The target is a DUF3343 domain-containing protein from Eubacteriales.

Target sequence: MERTEFYVISFENTHSAMEAQKILRPRYSITVIPTLREVSQSCGISVMLPPMDQQEAITAANSLGMEKGMFQLYFAKGDKNHRQVEAIQI

Starting nanobody sequence (each chain is numbered sequentially): QVQLVESGGGLVRTGGSLRLSCAASGSISGPHYTKWYRQAPGLQREWIATILNEENIIYASSVEGRFTGSRENEETVYLYLNNLEPEDTAVYYCEVVFPPDWKSYWGQGTQVTVSS

Modelled complex:
Amino acid sequence: MERTEFYVISFENTHSAMEAQKILRPRYSITVIPTLREVSQSCGISVMLPPMDQQEAITAANSLGMEKGMFQLYFAKGDKNHRQVEAIQI
Amino acid sequence: QVQLVESGGGLVRTGGSLRLSCAASGSISGPHYTKWYRQAPGLQREWIATILNEENIIYASSVEGRFTGSRENEETVYLYLNNLEPEDTAVYYCEVVFPPDWKSYWGQGTQVTVSS
Repeated sequence: MERTEFYVISFENTHSAMEAQKILRPRYSITVIPTLREVSQSCGISVMLPPMDQQEAITAANSLGMEKGMFQLYFAKGDKNHRQVEAIQI
Repeated sequence: QVQLVESGGGLVRTGGSLRLSCAASGSISGPHYTKWYRQAPGLQREWIATILNEENIIYASSVEGRFTGSRENEETVYLYLNNLEPEDTAVYYCEVVFPPDWKSYWGQGTQVTVSS
């Protein structure tokens, strides 16, 4: 399944990534993916959200209840050869 | 293919309430969930709620505490709009989404108009 636009949450460490999965799985059909190469200084796994608008993605990221330094929401656009990634202010 | 009809819109005064419904015209098979959106003239469509099931309903911060979603059955969900303000004036749409291929279907919308 090759999505060309998606929101993804990256994490400071693996513990935060695992905790986020526990919080989000009851509410969203998430996919665990390797952290995008365009995202630096985070652990190697990230959580891709199902298709949604930016406001819903911000709501999902904020529902984690984590310190702001532990995670970051991104919007990814393009295919794997020409991907652009934008950090989303939450 | 799913055909959806929103209803329950109308003209109300500030502080009033409405109940919107989103109903499929036939039976729905398989896992699905419903989202509500609204669009005021000249503005971008705004997500306002996601109704996953009876226990999991997610709201945009702009409507949290005033709007309440519920699922009646597999074919019908409601959105209760309380303490309405003129800024809530918009066409309200529902979208039904079918994972894992994310096919979705939209209703035609129902107009909500809130007067002073």

All structures and binding effects are computational predictions, and none has been measured.

For the binder mutation P100W, the model predicts greatly impaired binding relative to the starting design, which remains the baseline. Pro100, in CDR3, has no persistent contact with the target, and with tryptophan there the nanobody cannot be placed reliably. No lost contact explains this, although exchanging a rigid proline for a bulky indole may disturb the shape of the loop.

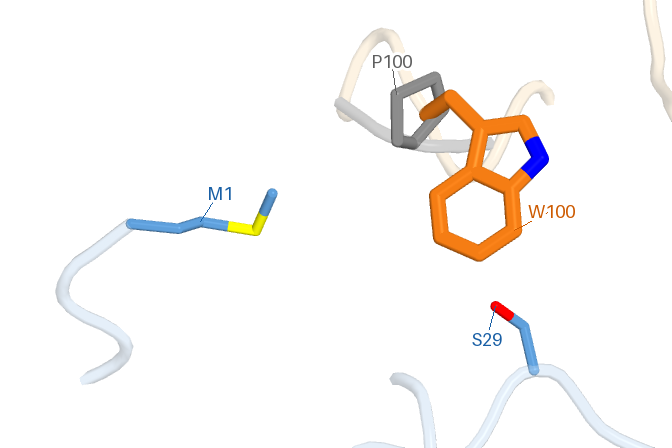
P100W laid onto the baseline pose, with the old side chain in gray, the new one in orange and target Met1 and Ser29 in blue. Throughout, dashed lines are the polar contacts of just the one model drawn; a bond that most other predictions lack is treated as absent in the text.

The CDR2 mutant I58T/Y59D is, by prediction, probably a worse binder than the baseline and is set aside. Binder Ile58 rests against target Arg27, whereas the smaller, more polar Thr58 lies against target Tyr28. Binder position 59 only grazes target Thr59 as either tyrosine or aspartate. Binder Asn56 gains a hydrogen bond to the backbone of target Pro26 and packing against Pro26 and Arg27, but these apparently do not compensate. Neither mutation can be blamed individually.

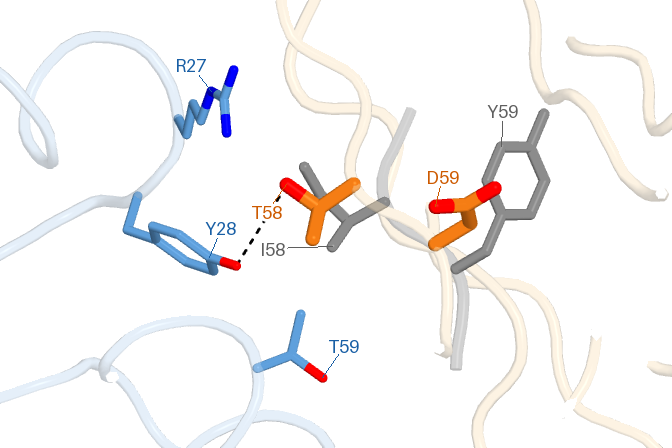
I58T/Y59D with target Arg27, Tyr28 and Thr59.

The sequence containing E54D is predicted to bind the target more tightly and becomes the baseline. In CDR2, Glu54 has no lasting partner, but Asp54 forms a salt bridge with target Arg27. The charge is unchanged, so the shorter side chain probably holds the carboxylate in a better position. Binder Tyr33 also gains packing against target Tyr28 and a hydrogen bond to the Ser29 backbone, while binder Ile58 leaves target Arg27 and picks up Thr59.

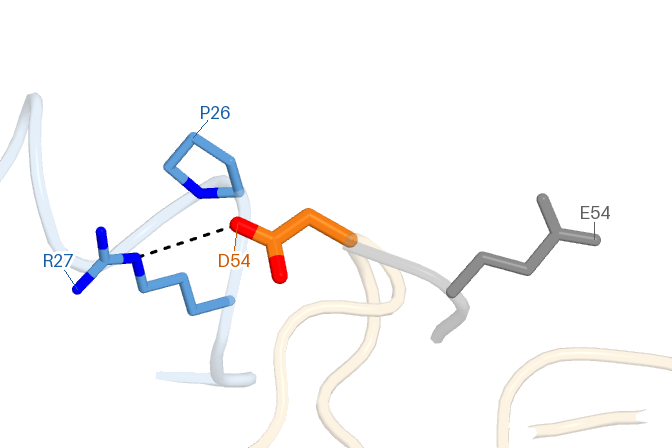
E54D with target Pro26 and Arg27, the earlier binder laid onto the mutant's pose.

The binder is changed by K35R/N53S. What follows is a large impairment of predicted binding, and the pair is dropped. Lys35, in CDR1, lies against target Glu56 and forms a salt bridge with it. The mutant docks differently, with Arg35 instead touching target Arg27 and hydrogen bonding to Ser29 and the backbones of Arg25 and Pro26. In CDR2, Asn53 packs against target Arg27 and hydrogen bonds to its backbone, none of which Ser53 maintains. Conserving the positive charge is thus not enough to conserve the salt bridge in this mutant.

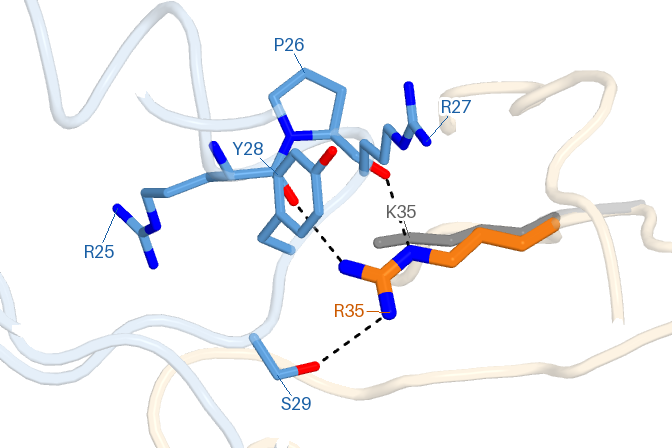
K35R with target Arg25 through Ser29, the earlier binder laid onto the mutant's pose.

In mutant L52F, predicted target binding is diminished, so the baseline keeps its leucine. This CDR2 position sits against target Arg27 and Tyr28 with either side chain, but binder Ile58 loses its contact with Tyr28. The larger ring gains no new partner and, in this background, may interfere with its neighbour's packing.

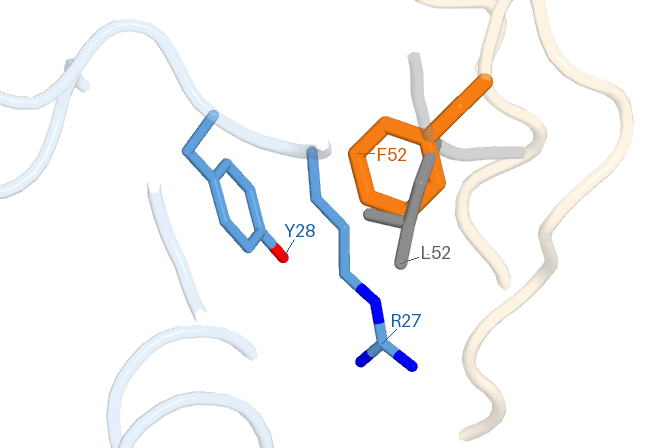
L52F with target Arg27 and Tyr28.

If we introduce L52F/P99M, we see roughly steady predicted binding, and the baseline is unchanged. Phe52 again keeps the contacts with target Arg27 and Tyr28. In CDR3, Pro99 only brushes target Ser29, whereas the longer Met99 extends across Arg27, Tyr28 and Ser29. Losses elsewhere may offset this gain: binder Tyr33 gives up its hydrogen bond to the Ser29 backbone, and binder Ile58 and Trp102 come away from target Tyr28 and Ser29, respectively.

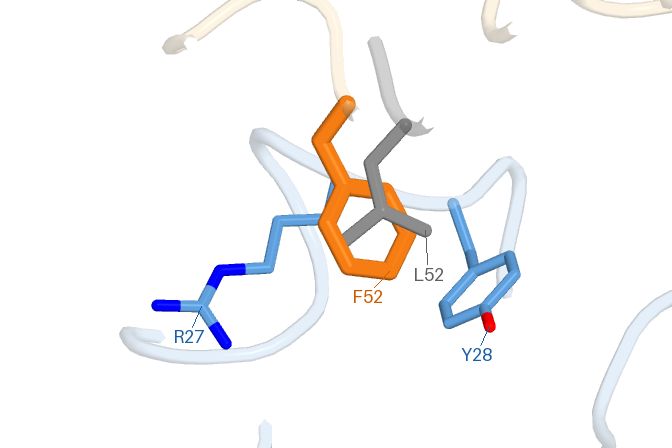
L52F in the L52F/P99M mutant, with target Arg27 and Tyr28.

For Y33W/I58K, the model predicts severely impaired binding, and neither mutation is kept. Tyr33, in CDR1, packs against target Tyr28 and hydrogen bonds to Ser29, while binder Ile58 contacts target Tyr28 and Thr59. The mutant has no dependable docking arrangement. Tryptophan lacks the tyrosine hydroxyl and lysine brings a charge to a packing position, so either could be responsible.

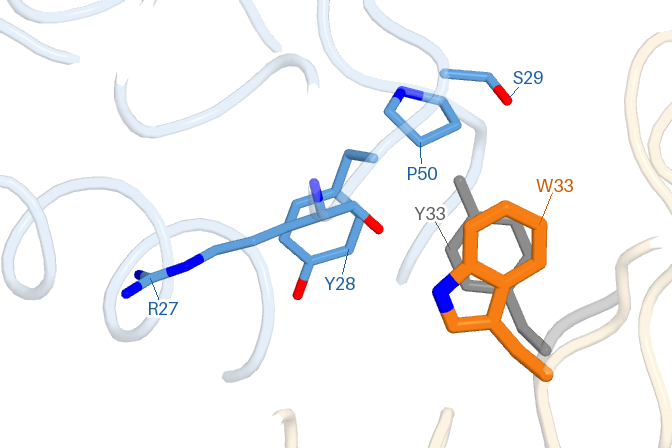
Y33W laid onto the baseline pose, with target Arg27, Tyr28, Ser29 and Pro50.

L52F/I58L/W102D is computed to be a probably worse binder and is not retained. Phe52 stays against target Arg27 and Tyr28, but Leu58 keeps only Thr59 of the target residues that Ile58 touches. In CDR3, Trp102 covers target Ser29, Pro50 and Pro51, whereas Asp102 scarcely reaches Ser29 and Pro50. A carboxylate may be a poor match for this proline-bearing surface. Binder Tyr33 also loses its hold on target Tyr28 and the Ser29 backbone, and binder Thr50 loses its hydrogen bond to target Glu56.

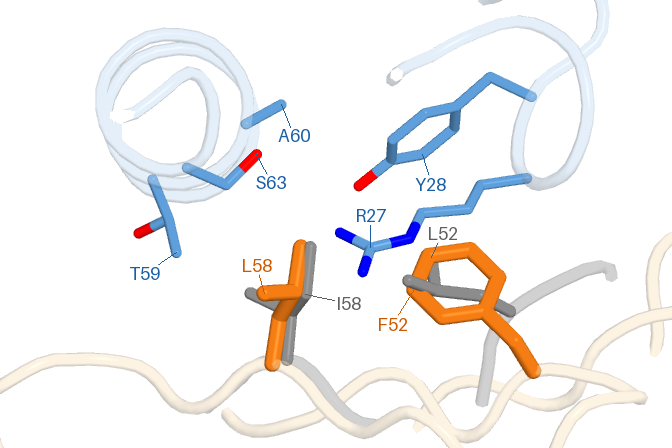
L52F and I58L with target Arg27, Tyr28, Thr59, Ala60 and Ser63.

The sequence containing N53M is predicted to bind about as tightly as the baseline, which it does not replace. Met53 gives up the asparagine side chain's hydrogen bond to the backbone of target Arg27, but preserves the bond between their main chains and extends its packing from Arg27 to Tyr28 and Ser29. Binder Asp54 gains packing and a main-chain hydrogen bond with target Pro26, and binder Pro99 settles against Ser29, while binder Ile58 loses Tyr28. The tolerance suggests that the backbone matters more here than the amide.

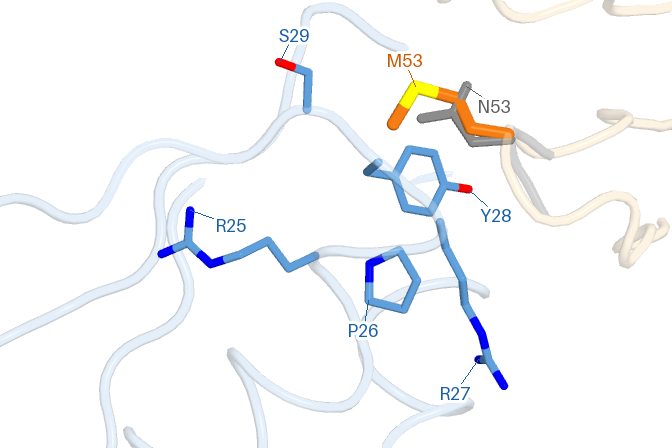
N53M with target Arg25 through Ser29.

The binder is changed by Y33A/L52Y/N53S. The predicted result is a large impairment of binding, and the baseline stands. No reliable complex emerges. Alanine removes the ring and hydroxyl with which Tyr33 engages target Tyr28 and Ser29, tyrosine adds bulk and polarity where Leu52 meets target Arg27 and Tyr28, and serine shortens Asn53 beside Arg27. All act on the same stretch of the target, and their effects cannot be separated.

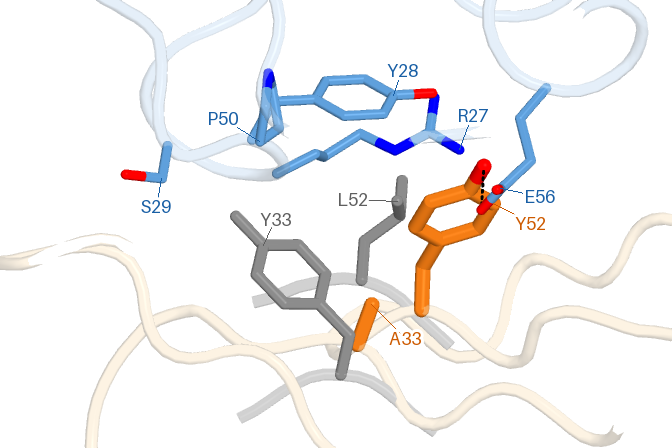
Y33A and L52Y with target Arg27, Tyr28, Ser29, Pro50 and Glu56.

In mutant P99M, computed target binding is diminished, and the baseline keeps Pro99. Methionine turns a glancing contact with target Ser29 into packing, so the contacts do not explain the decline. It does not reach target Arg27 and Tyr28 as it does alongside Phe52. L52F and P99M are each unfavorable alone yet about neutral together, so their effects are not simply additive.

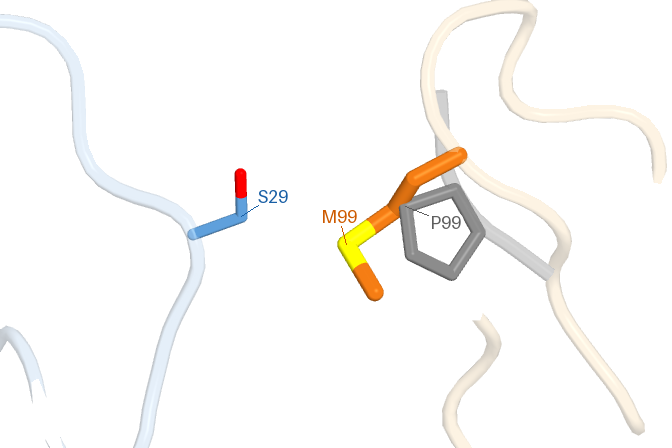
P99M with target Ser29.

If we introduce K35Y, we see much looser predicted binding, and the mutant is discarded. Binder Lys35 offers target Glu56 both an aliphatic chain for packing and a complementary charge. Tyrosine cannot form that salt bridge, and the model finds no convincing placement for the nanobody. Together with the rearranged K35R/N53S mutant, this suggests that the site depends on the shape of lysine as well as its charge.

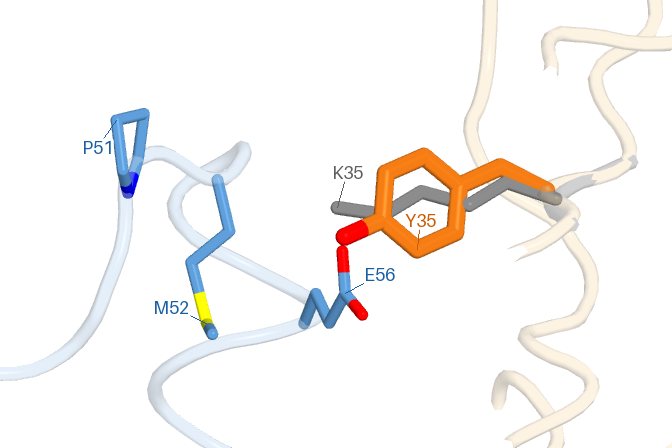
K35Y laid onto the baseline pose, with target Pro51, Met52 and Glu56.

For L52F/I58L/P99M, the model predicts improved binding, and these mutations join E54D in the baseline. Phe52 retains target Arg27 and Tyr28, Leu58 adds target Ala60 to the Tyr28 and Thr59 contacts of isoleucine, and Met99 lies against target Tyr28 and Ser29. The backbone of binder Pro100 now hydrogen bonds to Ser29. Binder Trp102 reaches target Arg3 and trades its packing on Ser29 for a hydrogen bond to that residue's backbone, while binder Tyr33 loses its own bond there.

Only I58L distinguishes this mutant from the neutral L52F/P99M, so leucine appears to tip the balance in this background. The three hydrophobic side chains may fit around target Tyr28 as a set.

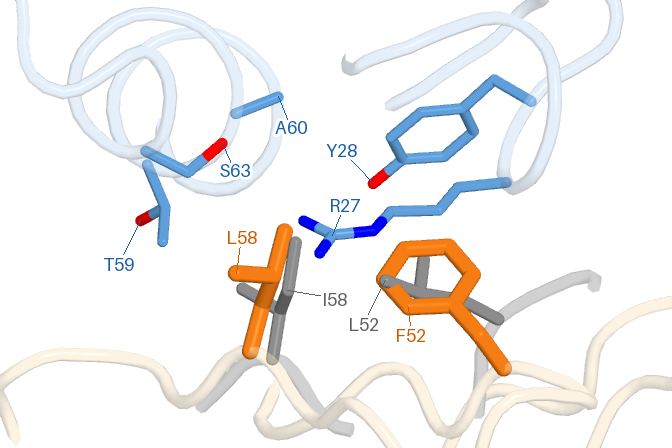
L52F and I58L in the L52F/I58L/P99M mutant, with target Arg27, Tyr28, Thr59, Ala60 and Ser63.

Y33M/T50S/F52I is, by prediction, probably a far worse binder and is rejected. In the baseline, Tyr33 rests on target Tyr28, Phe52 on target Arg27 and Tyr28, and Thr50 of CDR2 hydrogen bonds to target Glu56. The mutant's position on the target is too uncertain to assign contacts. Losing both aromatic rings beside Tyr28 is a plausible cause, although Ser50 may also contribute despite keeping a hydroxyl.

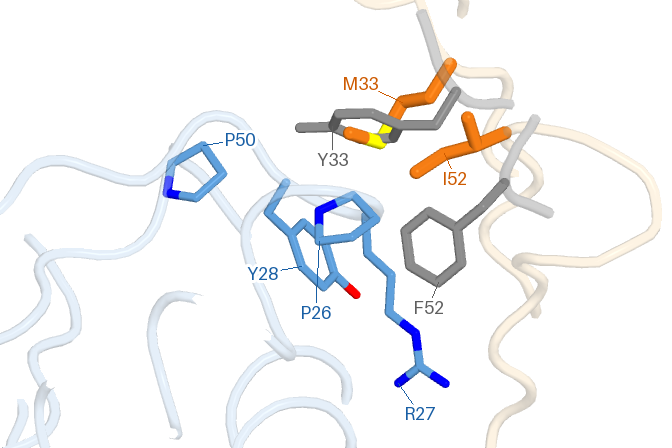
Y33M and F52I with target Pro26, Arg27, Tyr28 and Pro50.

The sequence containing D54R is predicted to bind far more loosely, so Asp54 stays. The salt bridge to target Arg27 disappears, and Arg54 finds no stable partner, as might be expected when like charges are brought near each other. The losses spread, with binder Tyr33 and Met99 leaving target Tyr28 and binder Asn56 leaving Arg27. This single mutation supports the inference that a short acidic side chain helps hold the region in place.

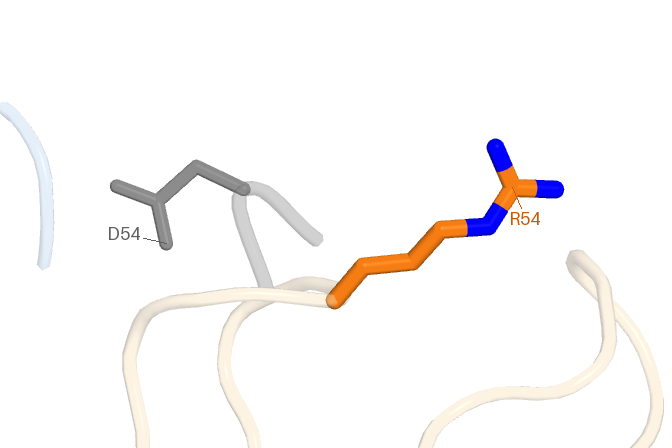
D54R with the earlier binder laid onto the mutant's pose and no target residue near enough to draw.

The binder is changed by Y33F/K35Y/T50V. A severe impairment of predicted binding follows, and the baseline is retained. The model cannot settle on a bound arrangement. Phe33 keeps a ring that could meet target Tyr28, but Tyr35 and Val50 lack the charge and hydroxyl through which Lys35 and Thr50 engage target Glu56. K35Y alone is highly damaging in the earlier baseline and may suffice here, leaving the cost of the other mutations unknown.

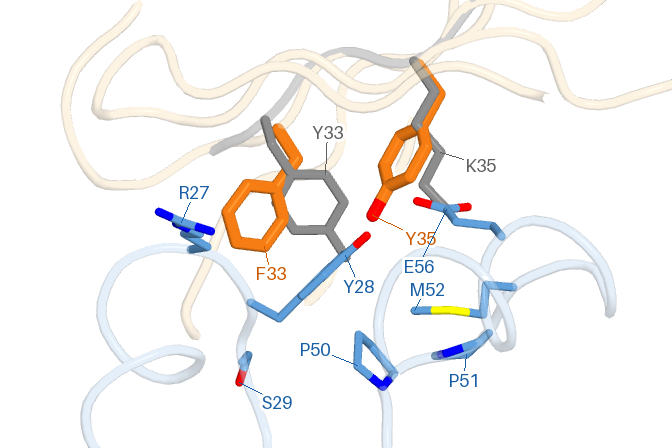
Y33F and K35Y laid onto the baseline pose, with target residues including Tyr28, Ser29, Pro51 and Glu56.

In mutant D54Q/W102H, modelled target binding is greatly diminished, and neither mutation is carried forward. Neutral Gln54 loses the salt bridge to target Arg27 and makes no consistent contact. His102 still touches target Pro50, but lacks the tryptophan's packing against Arg3 and Pro51 and its hydrogen bond to the Ser29 backbone. Binder Asn56 and Leu58 also part from target Arg27 and Ala60, respectively. The parallel with D54R points to the missing salt bridge, without excluding a role for histidine.

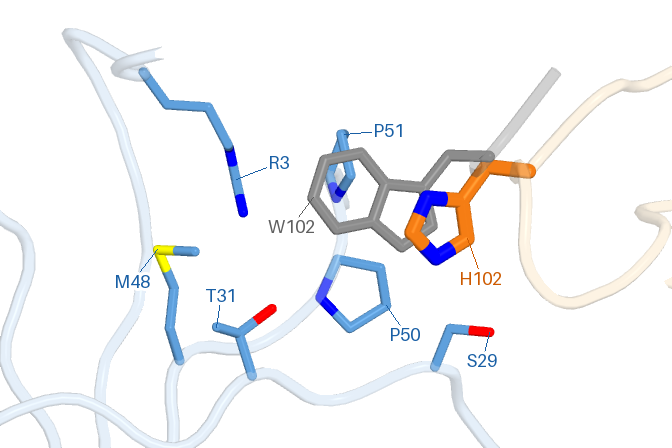
W102H with target Arg3, Ser29, Thr31, Met48, Pro50 and Pro51.

If we introduce Y59F, we see looser predicted binding, and the baseline keeps its tyrosine. This CDR2 residue makes only marginal contact with target Thr59 in either form, so its own contacts offer no explanation. Neighbouring binder Leu58 loses target Ala60, which suggests that the hydroxyl may help indirectly by positioning this part of the nanobody.

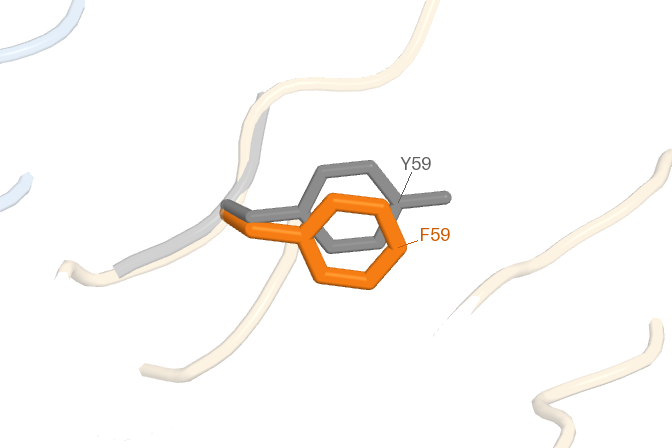
Y59F, with no target residue near enough to draw.

For N56G/W102T, the model predicts improved binding, and both mutations enter the baseline. In CDR2, Asn56 packs against target Arg27, which Gly56 only skims. Thr102 keeps target Pro51 but gives up the tryptophan's contacts with Arg3, Pro50 and the Ser29 backbone, and binder Met99 also loses Ser29. These losses do not account for the improvement. Glycine may ease the CDR2 turn, or a compact threonine may let CDR3 sit more comfortably, but neither mutation is tested alone.

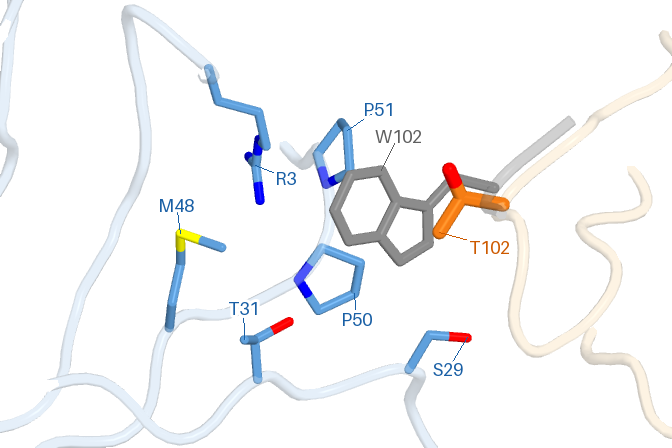
W102T with target Arg3, Ser29, Thr31, Met48, Pro50 and Pro51.

The best design overall carries L52F/E54D/N56G/I58L/P99M/W102T. It is predicted to bind far better than the starting nanobody, and its interface is modelled with confidence.

Final nanobody sequence: QVQLVESGGGLVRTGGSLRLSCAASGSISGPHYTKWYRQAPGLQREWIATIFNDEGILYASSVEGRFTGSRENEETVYLYLNNLEPEDTAVYYCEVVFMPDTKSYWGQGTQVTVSS

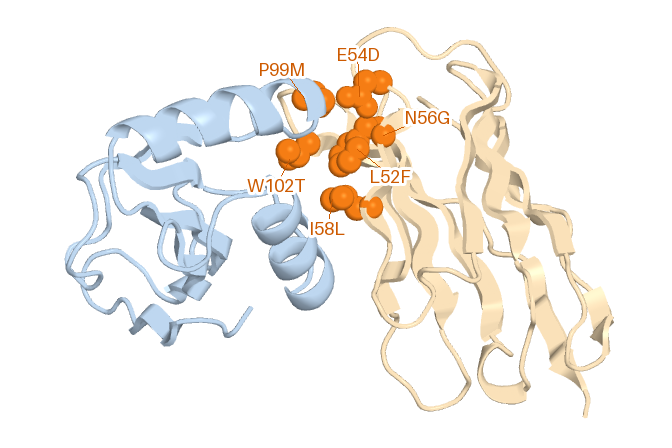
The whole final complex, with the target in pale blue, the binder in pale orange and side chains that differ from the start as orange spheres.

The predictions favor a binder that combines complementary charges with hydrophobic packing around target Tyr28. Binder position 54 is best served by aspartate, paired with target Arg27, and position 35 by lysine, paired with target Glu56 and supported by a hydrogen bond from binder Thr50. Binder Tyr33, Phe52, Leu58 and Met99 gather around Tyr28, with the last three favored in combination, since Phe52 and Met99 are each detrimental alone. Framework Trp47 lies against the target helix at Gln55, Glu56 and Thr59, and the backbone of binder Pro100 hydrogen bonds to target Ser29. Binder position 53 tolerates methionine, which preserves the main-chain bond to Arg27, and position 102 needs no large ring against target Pro51, at least when threonine is paired with Gly56.

The predictions argue against removing or reversing the charge at binder position 54, replacing Lys35, putting tryptophan in place of Pro100, or taking the hydroxyl from Tyr59. Tyr33 is also best kept, as every mutant that alters it fares far worse, though always in the company of other mutations. Additional contacts alone are an unreliable guide to tighter predicted binding.